# Editing an antibody Fv against a WPP domain-containing protein

Target, a WPP domain-containing protein from Pentapetalae: MTISRSVIQENKTTKVGSEGGIALSEGLECCAYMKKLDLRDNMFGAEAGVSLSKSLSSYKHLTELYLSYLNLEDEVAIAVAKALKECASPIEVLEMAGNDITVEADSAIAACVAEKQDLNKLNLSKNELKQK

Starting Fv, with heavy (HC) and light (LC) chains each numbered sequentially: VH: QVQLQQSGPELVKPGASVKISCKASGYTFTNYAMNWVKQRPGQGLEWIGRISPYFDSINYSEKFKGKATLTADKSSSTAYMHLSSLTSVDSAVYFCARIDGKYSSRGAMAYWGQGTSVTVSS VL: DILLTQSPAILSVSPGERVSLSCRASQSVGNKLHWYQQRTNGSPRPLIKYATTLVSGIPSRFSGSGSGTDFTLNINSVESEDIADYFCQQSSRVPDTFGAGTKLELK

Co-folded model of the target and the binder:
């Protein structure tokens, strides 16, 4: 099962805000067989990002996760990384570009990458991370 | 109604330590980060650091590492700042200030305590 | 560290005048620039958040504009109760920083 931003953004010009992001995250908690989740380019913010990080532990089959341009910040990125590290999902693709992420999140993301042996694509561009 | 009540004024000798409290009420304490700000006469405002009880995380201004230690007691909804090895340059008013956005660290300082005056006398 | 330069340092005005207070950042802060008022012996009070958003309960004579590096706080008709220090603050990068302030006083 695939959830894409084009389905979420019914009007294609309307972005999902914080309340919508919380409602969506909570509604997706029972989607245990979801394989792809694409939430890019919405106005979630930190509050909706926290709600999303909590629901990530419910997913067991997720292979692709696209969270770019959601205004998440370091603390939410850390929470997402920790949730992904501990969940059963065989993540192959993780994107969190353009979320105001700094080196403060480095160790949590690295721990997630080390745990997810199927991970082969990681996109953290357009943040405030040191160039590698 | 959000309120931040700080502990009272401190008069101390050089080399001493103080612990300033900031008691929060009117909101869910763990959902918002607490900033600490120093104000000396003629020096303007300086950000000391921020503690986020939800994430159990702390960020310090480099200038205040080793000088300030931020803690929080979730059960009493109280943030604390400990200042060590005080000298005359530490004489200032210290504010706690709650961030405006839930779970955010990139926001305005929406609510401020009344300030705590610390005077270091020789 | 991001330096915030406020000008003028002191602004003398008569009631009813329009004023503009400047804040310039040494690097882009996007919209993460906030304005505060501090009256004598008081705590700072937020006026404008995220460059342009008026804080609830603040009079509509206050407004903010700008993005990136150049920001302005406007008071479209100064009242005597507006006599205070005004500070800008950025929350884009750690450490958060403040401008040195503009003192608004009556002629």
């Amino acid at each position: 099962m695939t959830i894409s931003r084009s389905v979420i953004q019914e009007n294609k010009t309307t972005k999902v805000g914080s309340e919508g992001g919380i409602a969506l995250s909570e509604g997706l908690e029972c989607c245990a067989y979801m394989k792809k989740l694409d939430l890019r380019d919405n106005m979630f913010g930190a509050e909706a990002g926290v709600s999303l990080s909590k629901s990530l532990s419910s997913y067991k089959h997720l292979t692709e996760l696209y969270l770019s341009y959601l205004n998440l910040e370091d603390e939410v990125a850390i929470a997402v990384a920790k949730a992904l590290k501990e969940c059963a999902s065989p993540i192959e693709v993780l994107e969190m570009a353009g979320n105001d992420i700094t080196v403060e999140a480095d160790s949590a993301i690295a721990a997630c990458v080390a745990e997810k042996q199927d991970l082969n694509k990681l996109n953290l561009s357009k943040n405030e991370l040191k160039q590698k | 109604q959000v309120q931040l009540q700080q502990s009272g004024p401190e008069l101390v000798k050089p080399g001493a330590s103080v612990k300033i409290s900031c008691k929060a009420s009117g909101y869910t304490f763990t959902n918002y980060a607490m900033n600490w700000v120093k104000q000396r006469p003629g020096q303007g405002l300086e950000w000391i650091g921020r503690i986020s009880p939800y994430f159990d995380s702390i960020n310090y201004s480099e200038k205040f590492k080793g000088k300030a230690t931020l803690t929080a007691d979730k059960s009493s909804s109280t943030a604390y700042m400990h200042l060590s090895s005080l000298t005359s340059v530490d004489s200032a008013v210290y504010f706690c200030a709650r961030i405006d956005g839930k779970y955010s660290s990139r926001g305005a300082m929406a609510y401020w305590g009344q300030g705590t005056s610390v005077t270091v006398s020789s | 560290d991001i330096l915030l330069t406020q000008s003028p340092a002191i602004l003398s005005v008569s009631p009813g005048e329009r004023v503009s207070l400047s804040c310039r950042a040494s690097q882009s802060v996007g919209n993460k620039l906030h304005w505060y008022q501090q009256r004598t012996n008081g705590s700072p009070r937020p006026l404008i958040k995220y460059a342009t958003t008026l804080v609830s309960g603040i009079p509509s004579r206050f407004s903010g504009s700008g993005s990136g590096t150049d920001f302005t706080l406007n008071i479209n008709s100064v009242e005597s109760e507006d006599i205070a220090d005004y500070f800008c603050q950025q929350s884009s990068r750690v450490p958060d920083t403040f401008g040195a302030g503009t003192k608004l006083e009556l002629k």

All structures and binding changes described here were computed by a model, not measured.

1. HC S57T made little difference to predicted binding compared with the starting design, which remained the template (the best design so far, on which each round was built). HC S57, in CDR-H2, formed a hydrogen bond with E75 on a target helix. Threonine kept the hydroxyl and the bond, and also rested against that glutamate, but the added contact brought no clear benefit.

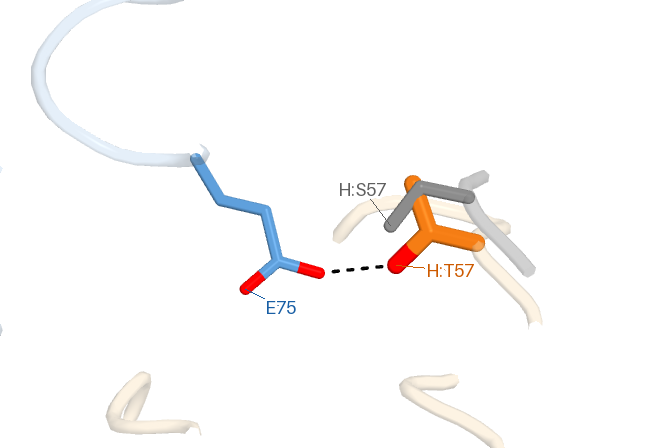
HC S57T beside target E75, with the old side chain in gray, the new one in orange and the target in blue. Throughout, dashed lines are the polar contacts of just the one model drawn; only those that persist from model to model count as bonds in the text.

2. Tried HC S105R; binding to the target dropped, per the model, and the edit was discarded. In CDR-H3, HC S105 hydrogen-bonded to the target loop residue E73 through its backbone and its side chain. Arginine kept the backbone bond, lost the side-chain one and reached out to form salt bridges with target E75 and E104. LC S92 also gained a hydrogen bond to target E128. The new charge pairs may not have repaid the cost of fitting a long, flexible side chain where a small one had been.

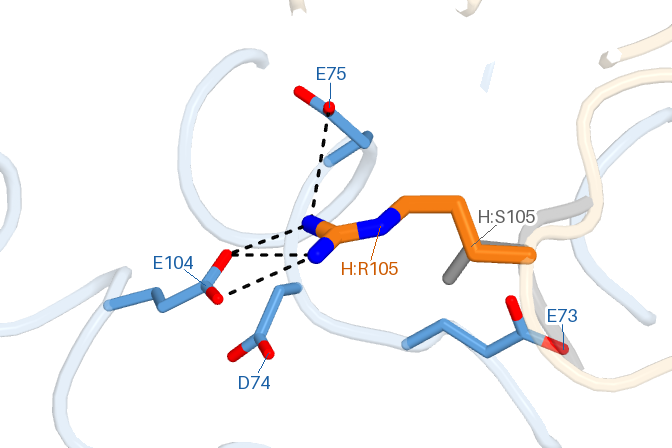
HC S105R with target E73, D74, E75 and E104.

3. The mutant carrying HC Y103D, HC S105N and LC S92N was classed as strongly affinity-reducing in the prediction. In the template, the ring of HC Y103 in CDR-H3 lay across a helical patch of target A46, E47 and V50. HC S105 bonded to target E73, and LC S92 in CDR-L3 only grazed target E128. The mutant could not be placed reliably, so its contacts were unknown. Trading a broad ring for a negative charge beside target E47 was a plausible cause, although the round did not separate the edits.

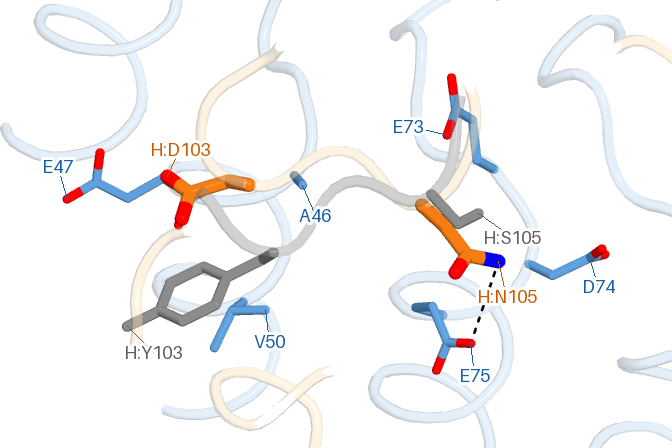
HC Y103D and HC S105N with target A46, E47, V50 and E73 to E75.

4. HC P53A left predicted binding about where it was, and the template stayed the same. Neither proline nor alanine at this CDR-H2 position made a lasting contact with the target. The loop apparently did not need proline's rigidity to present its neighboring side chains.

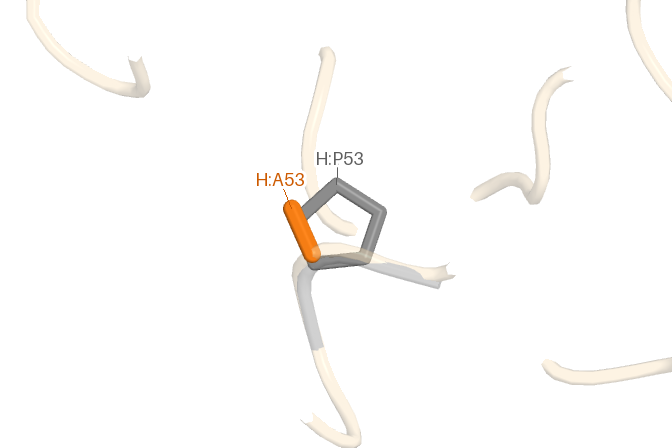
HC P53A, with no target residue near enough to be drawn.

5. Tried HC F55E, HC Y103F and LC S92A; modelled binding fell sharply, and no dependable complex emerged. HC F55, in CDR-H2, had leaned on target V50 and E75, so glutamate there would have put a negative charge near a nonpolar side chain and another acid. That looked more disruptive than removing the hydroxyl of HC Y103 or trimming the peripheral LC S92, but their separate effects were unknown.

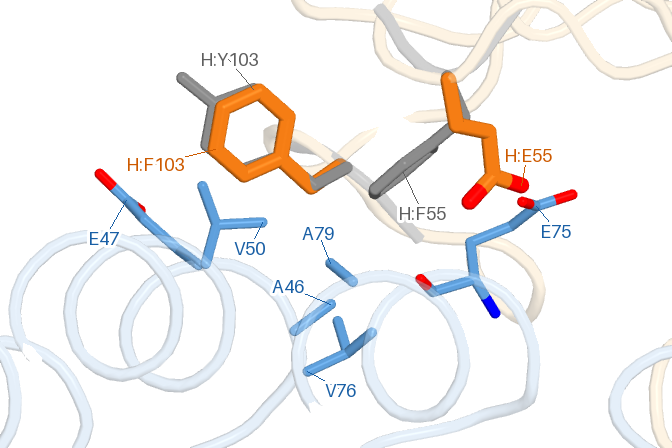
HC Y103F and HC F55E laid onto the template's pose, with target A46, E47, V50, E75, V76 and A79.

6. The combination of HC K102S, HC Y103S and LC G30S was predicted to reduce affinity greatly. HC K102 had formed a salt bridge with target E47, next to the patch covered by HC Y103, while LC G30 in CDR-L1 had no consistent contact. The model found no convincing binding arrangement for the mutant. Adjacent serines in CDR-H3 were probably too short to cover this face of the target helix.

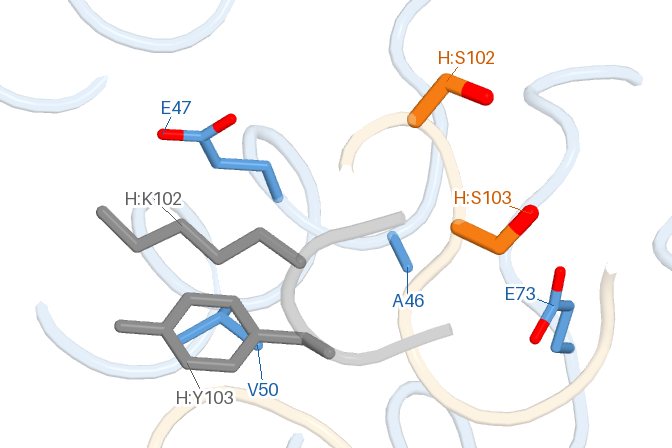
HC Y103S and HC K102S superimposed on the template's pose, with target A46, E47, V50 and E73.

7. HC N59Q, HC Y103E and HC R106G together severely impaired predicted binding and left the Fv's position uncertain. HC N59 had only brushed target E104, whereas HC R106 had lain against target E73 and hydrogen-bonded to the backbone of target D100. Glycine removed that side chain and may have loosened CDR-H3. Losing a positive charge while adding a negative one at HC 103 was also likely a poor match for such an acidic site.

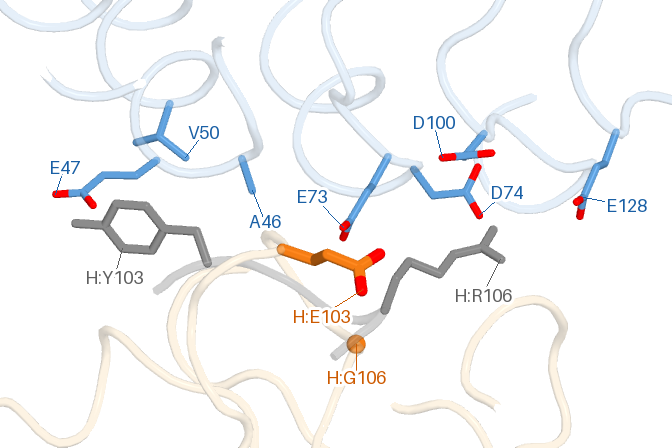
HC Y103E and HC R106G laid onto the template's pose, with target residues including E47, V50, E73 and D100.

8. Tried HC F55L, HC Y103F and HC S104P; binding dropped steeply, per the model, which gave no trustworthy placement. The aromatic residues at HC 55 and 103 had shared target V50, and HC S104 had hydrogen-bonded to target E73. Keeping the first two positions hydrophobic was not enough in this combination. Proline could have distorted CDR-H3 as well as removing the serine's bond, but leucine's different shape or the missing tyrosine hydroxyl could also have contributed.

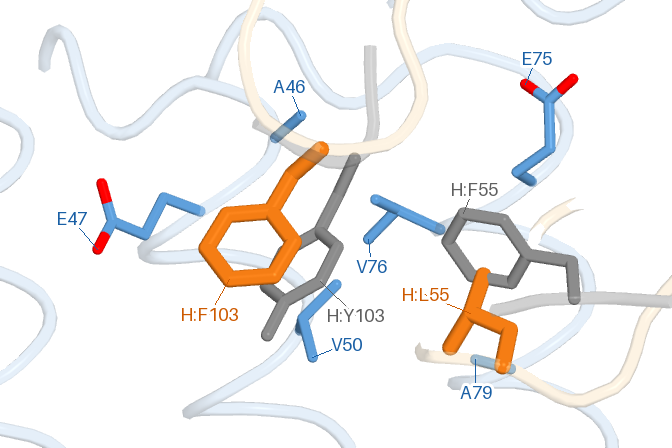
HC Y103F and HC F55L with target A46, E47, V50, E75, V76 and A79.

9. The mutant with HC S104A, HC S105R and HC R106Q was classed by the model as affinity-reducing. HC A104 lost the hydrogen bond to target E73 and only skimmed the surface. HC R105 kept its backbone bond to that glutamate and formed a salt bridge with target D74. HC Q106 stayed against target E73 and bonded to it through its own backbone, but let go of target D100. LC K32 gained a salt bridge to target E73. As in round 2, new charge pairs apparently did not make up for disturbing the loop's original fit.

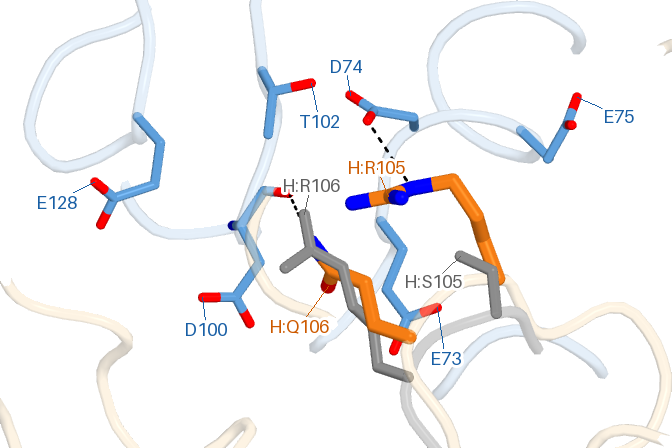
HC R106Q and HC S105R with target E73, D74, E75, D100, T102 and E128.

10. HC F55S, HC K102H and HC S105N greatly weakened predicted binding, leaving no reliable structure to inspect. Serine removed the ring that had covered target V50 and E75. Histidine, mostly uncharged at neutral pH, was unlikely to preserve the salt bridge to target E47, and asparagine altered a hydrogen-bond partner of target E73. Lost aromatic packing was a reasonable suspect, though no edit was isolated.

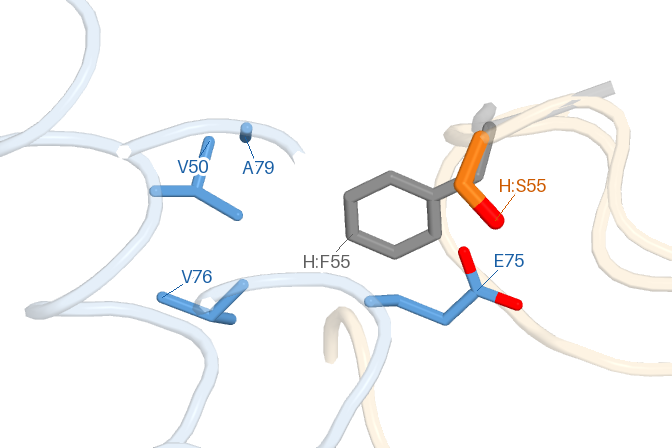
HC F55S superimposed on the template's pose, with target V50, E75, V76 and A79.

11. Tried HC S104H; binding held roughly steady, per the model, and the edit was not kept. Like serine, histidine hydrogen-bonded to target E73. It also nestled against target G45, A46, N71 and E73 and bonded to the backbone of target A46. Meanwhile, HC S105 lost its side-chain bond to target E73, and HC R106 no longer rested on that residue. The position had room for a larger polar group, but the gains and neighboring losses seemed to cancel.

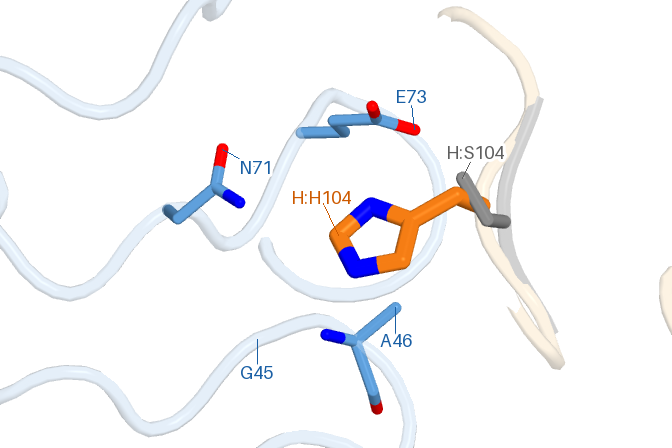
HC S104H with target G45, A46, N71 and E73.

12. The HC K102P mutant was classed as about affinity-neutral in the prediction, so the template was unchanged. Proline stayed in contact with target E47 but could not form lysine's salt bridge. HC R106 gained a backbone hydrogen bond to target E73, while HC S105 lost its side-chain bond there. The salt bridge thus appeared dispensable, perhaps because packing survived and the loop adjusted.

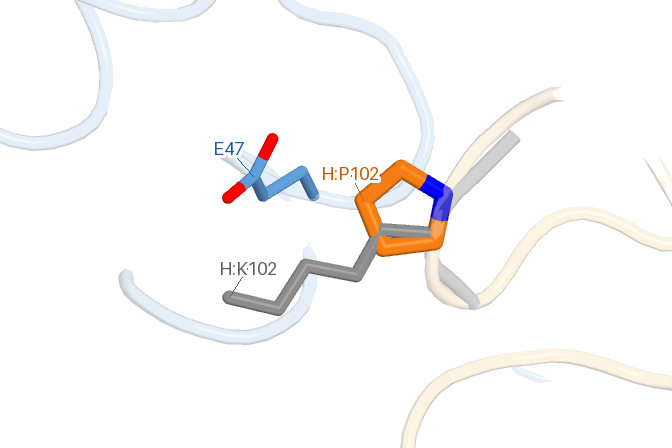
HC K102P beside target E47.

13. HC S57L, HC S105N and LC S92Y together impaired predicted binding and were set aside. HC L57 touched target E75 but could not hydrogen-bond to it as serine had. HC N105 also lay against target E75 and kept only its backbone bond to target E73. LC Y92 turned a marginal contact with target E128 into packing and a hydrogen bond. Replacing the small HC hydroxyl residues beside these acids may have cost more than the tyrosine offered.

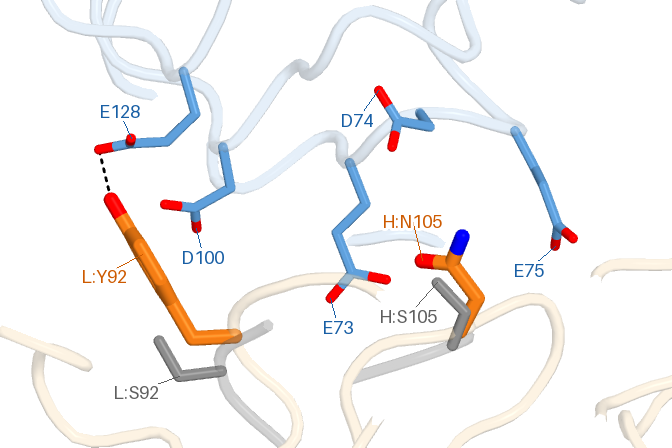
HC S105N and LC S92Y with target E73, D74, E75, D100 and E128.

14. Tried HC Y54K; modelled binding dropped, and the template kept its tyrosine. This CDR-H2 ring had rested on target V50, which lysine scarcely reached. Although the site was acidic overall, this spot seemed to favor a broad nonpolar surface over a positive charge.

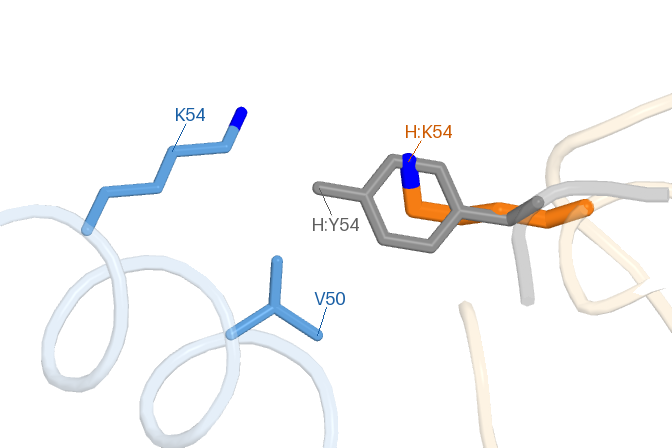
HC Y54K with target V50 and K54.

15. The mutant carrying HC A33M, HC P53A and HC A108P was classed by the model as affinity-enhancing, and it became the template. In CDR-H1, HC A33 had made no regular contact, but the longer methionine reached target E75 and lay against it. HC positions 53 and 108 had no sustained contact before or after. Methionine may have filled a gap, and proline may have stiffened CDR-H3 in a useful shape. HC P53A alone had been neutral, which pointed toward the other edits or the combination without singling one out.

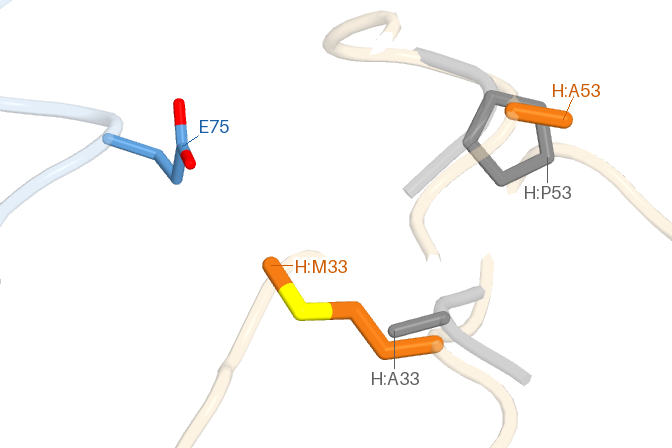
HC A33M and HC P53A with target E75.

16. LC S91A improved predicted binding over the new template and was carried forward with the three HC edits. Neither serine nor alanine at this CDR-L3 position touched the target consistently, so the contacts did not explain the gain. An indirect effect on loop shape was possible.

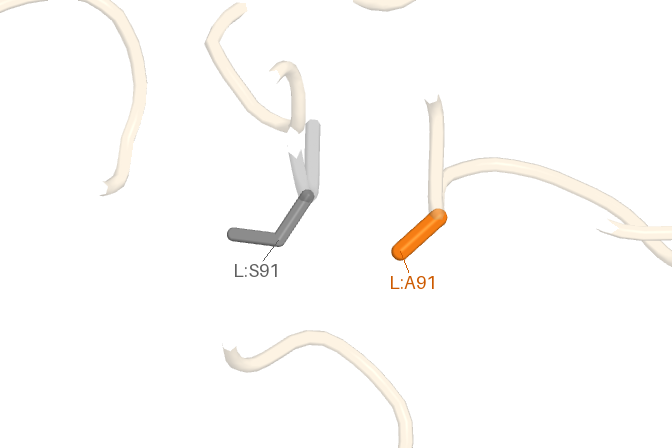
LC S91A, with no target residue close enough to appear.

17. Tried HC Y103Q; binding fell far below that of the template, per the model. Glutamine still met target A46 and E47 but lost the tyrosine's contact with target V50. As a lone edit, it showed how much the prediction depended on HC Y103, probably because the ring spanned the helical patch out to the valine. This fitted the large losses in every earlier round that altered the position, although those with phenylalanine kept a ring and must have suffered from the missing hydroxyl or the accompanying edits.

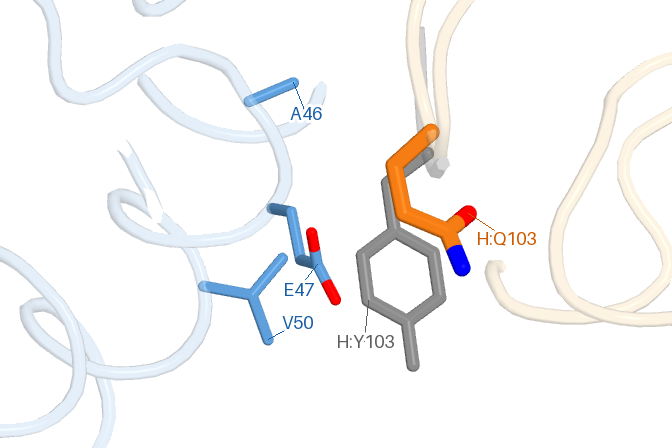
HC Y103Q with target A46, E47 and V50.

The best design overall was the template from round 16, carrying HC A33M, HC P53A, HC A108P and LC S91A. Its predicted binding was far better than that of the start, and its interface was modelled with confidence.

Final design: VH: QVQLQQSGPELVKPGASVKISCKASGYTFTNYMMNWVKQRPGQGLEWIGRISAYFDSINYSEKFKGKATLTADKSSSTAYMHLSSLTSVDSAVYFCARIDGKYSSRGPMAYWGQGTSVTVSS VL: DILLTQSPAILSVSPGERVSLSCRASQSVGNKLHWYQQRTNGSPRPLIKYATTLVSGIPSRFSGSGSGTDFTLNINSVESEDIADYFCQQASRVPDTFGAGTKLELK

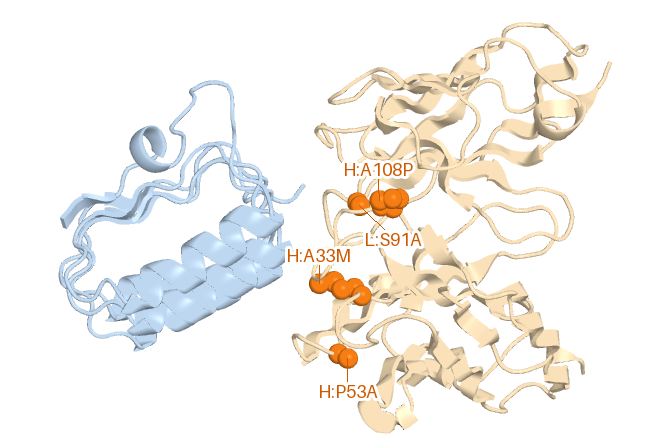
The whole final complex, with the target in pale blue, the Fv in pale orange and the side chains that differ from the start as orange spheres.

The final model kept the original contact residues and extended their reach. HC N59 hydrogen-bonded to target E104, and LC V94 rested against the same residue. HC R106 added a salt bridge to target D74, LC K32 packed against target D100, and LC R93 bonded to the backbone of target K130. None of the edited residues, even HC M33, was among the final steady contacts, suggesting that they helped mainly by positioning others.

For this target, the predictions favored aromatic side chains at HC 54, 55 and 103 around target V50, with the clearest evidence for HC Y103 and HC Y54. They favored hydrogen-bond donors facing target E73 and E75: serine or threonine at HC 57, serine or histidine at HC 104, and serine at HC 105. HC R106, LC K32 and LC R93 supplied positive partners for target D74, D100 and E128 respectively, though none was edited alone, while the charge at HC 102 was replaceable. The predictions disfavored polar or charged replacements for the aromatics, arginine at HC 105, and combinations that added acids near the target's glutamates. The predicted gains came from preserving the contact residues and editing the positions around them.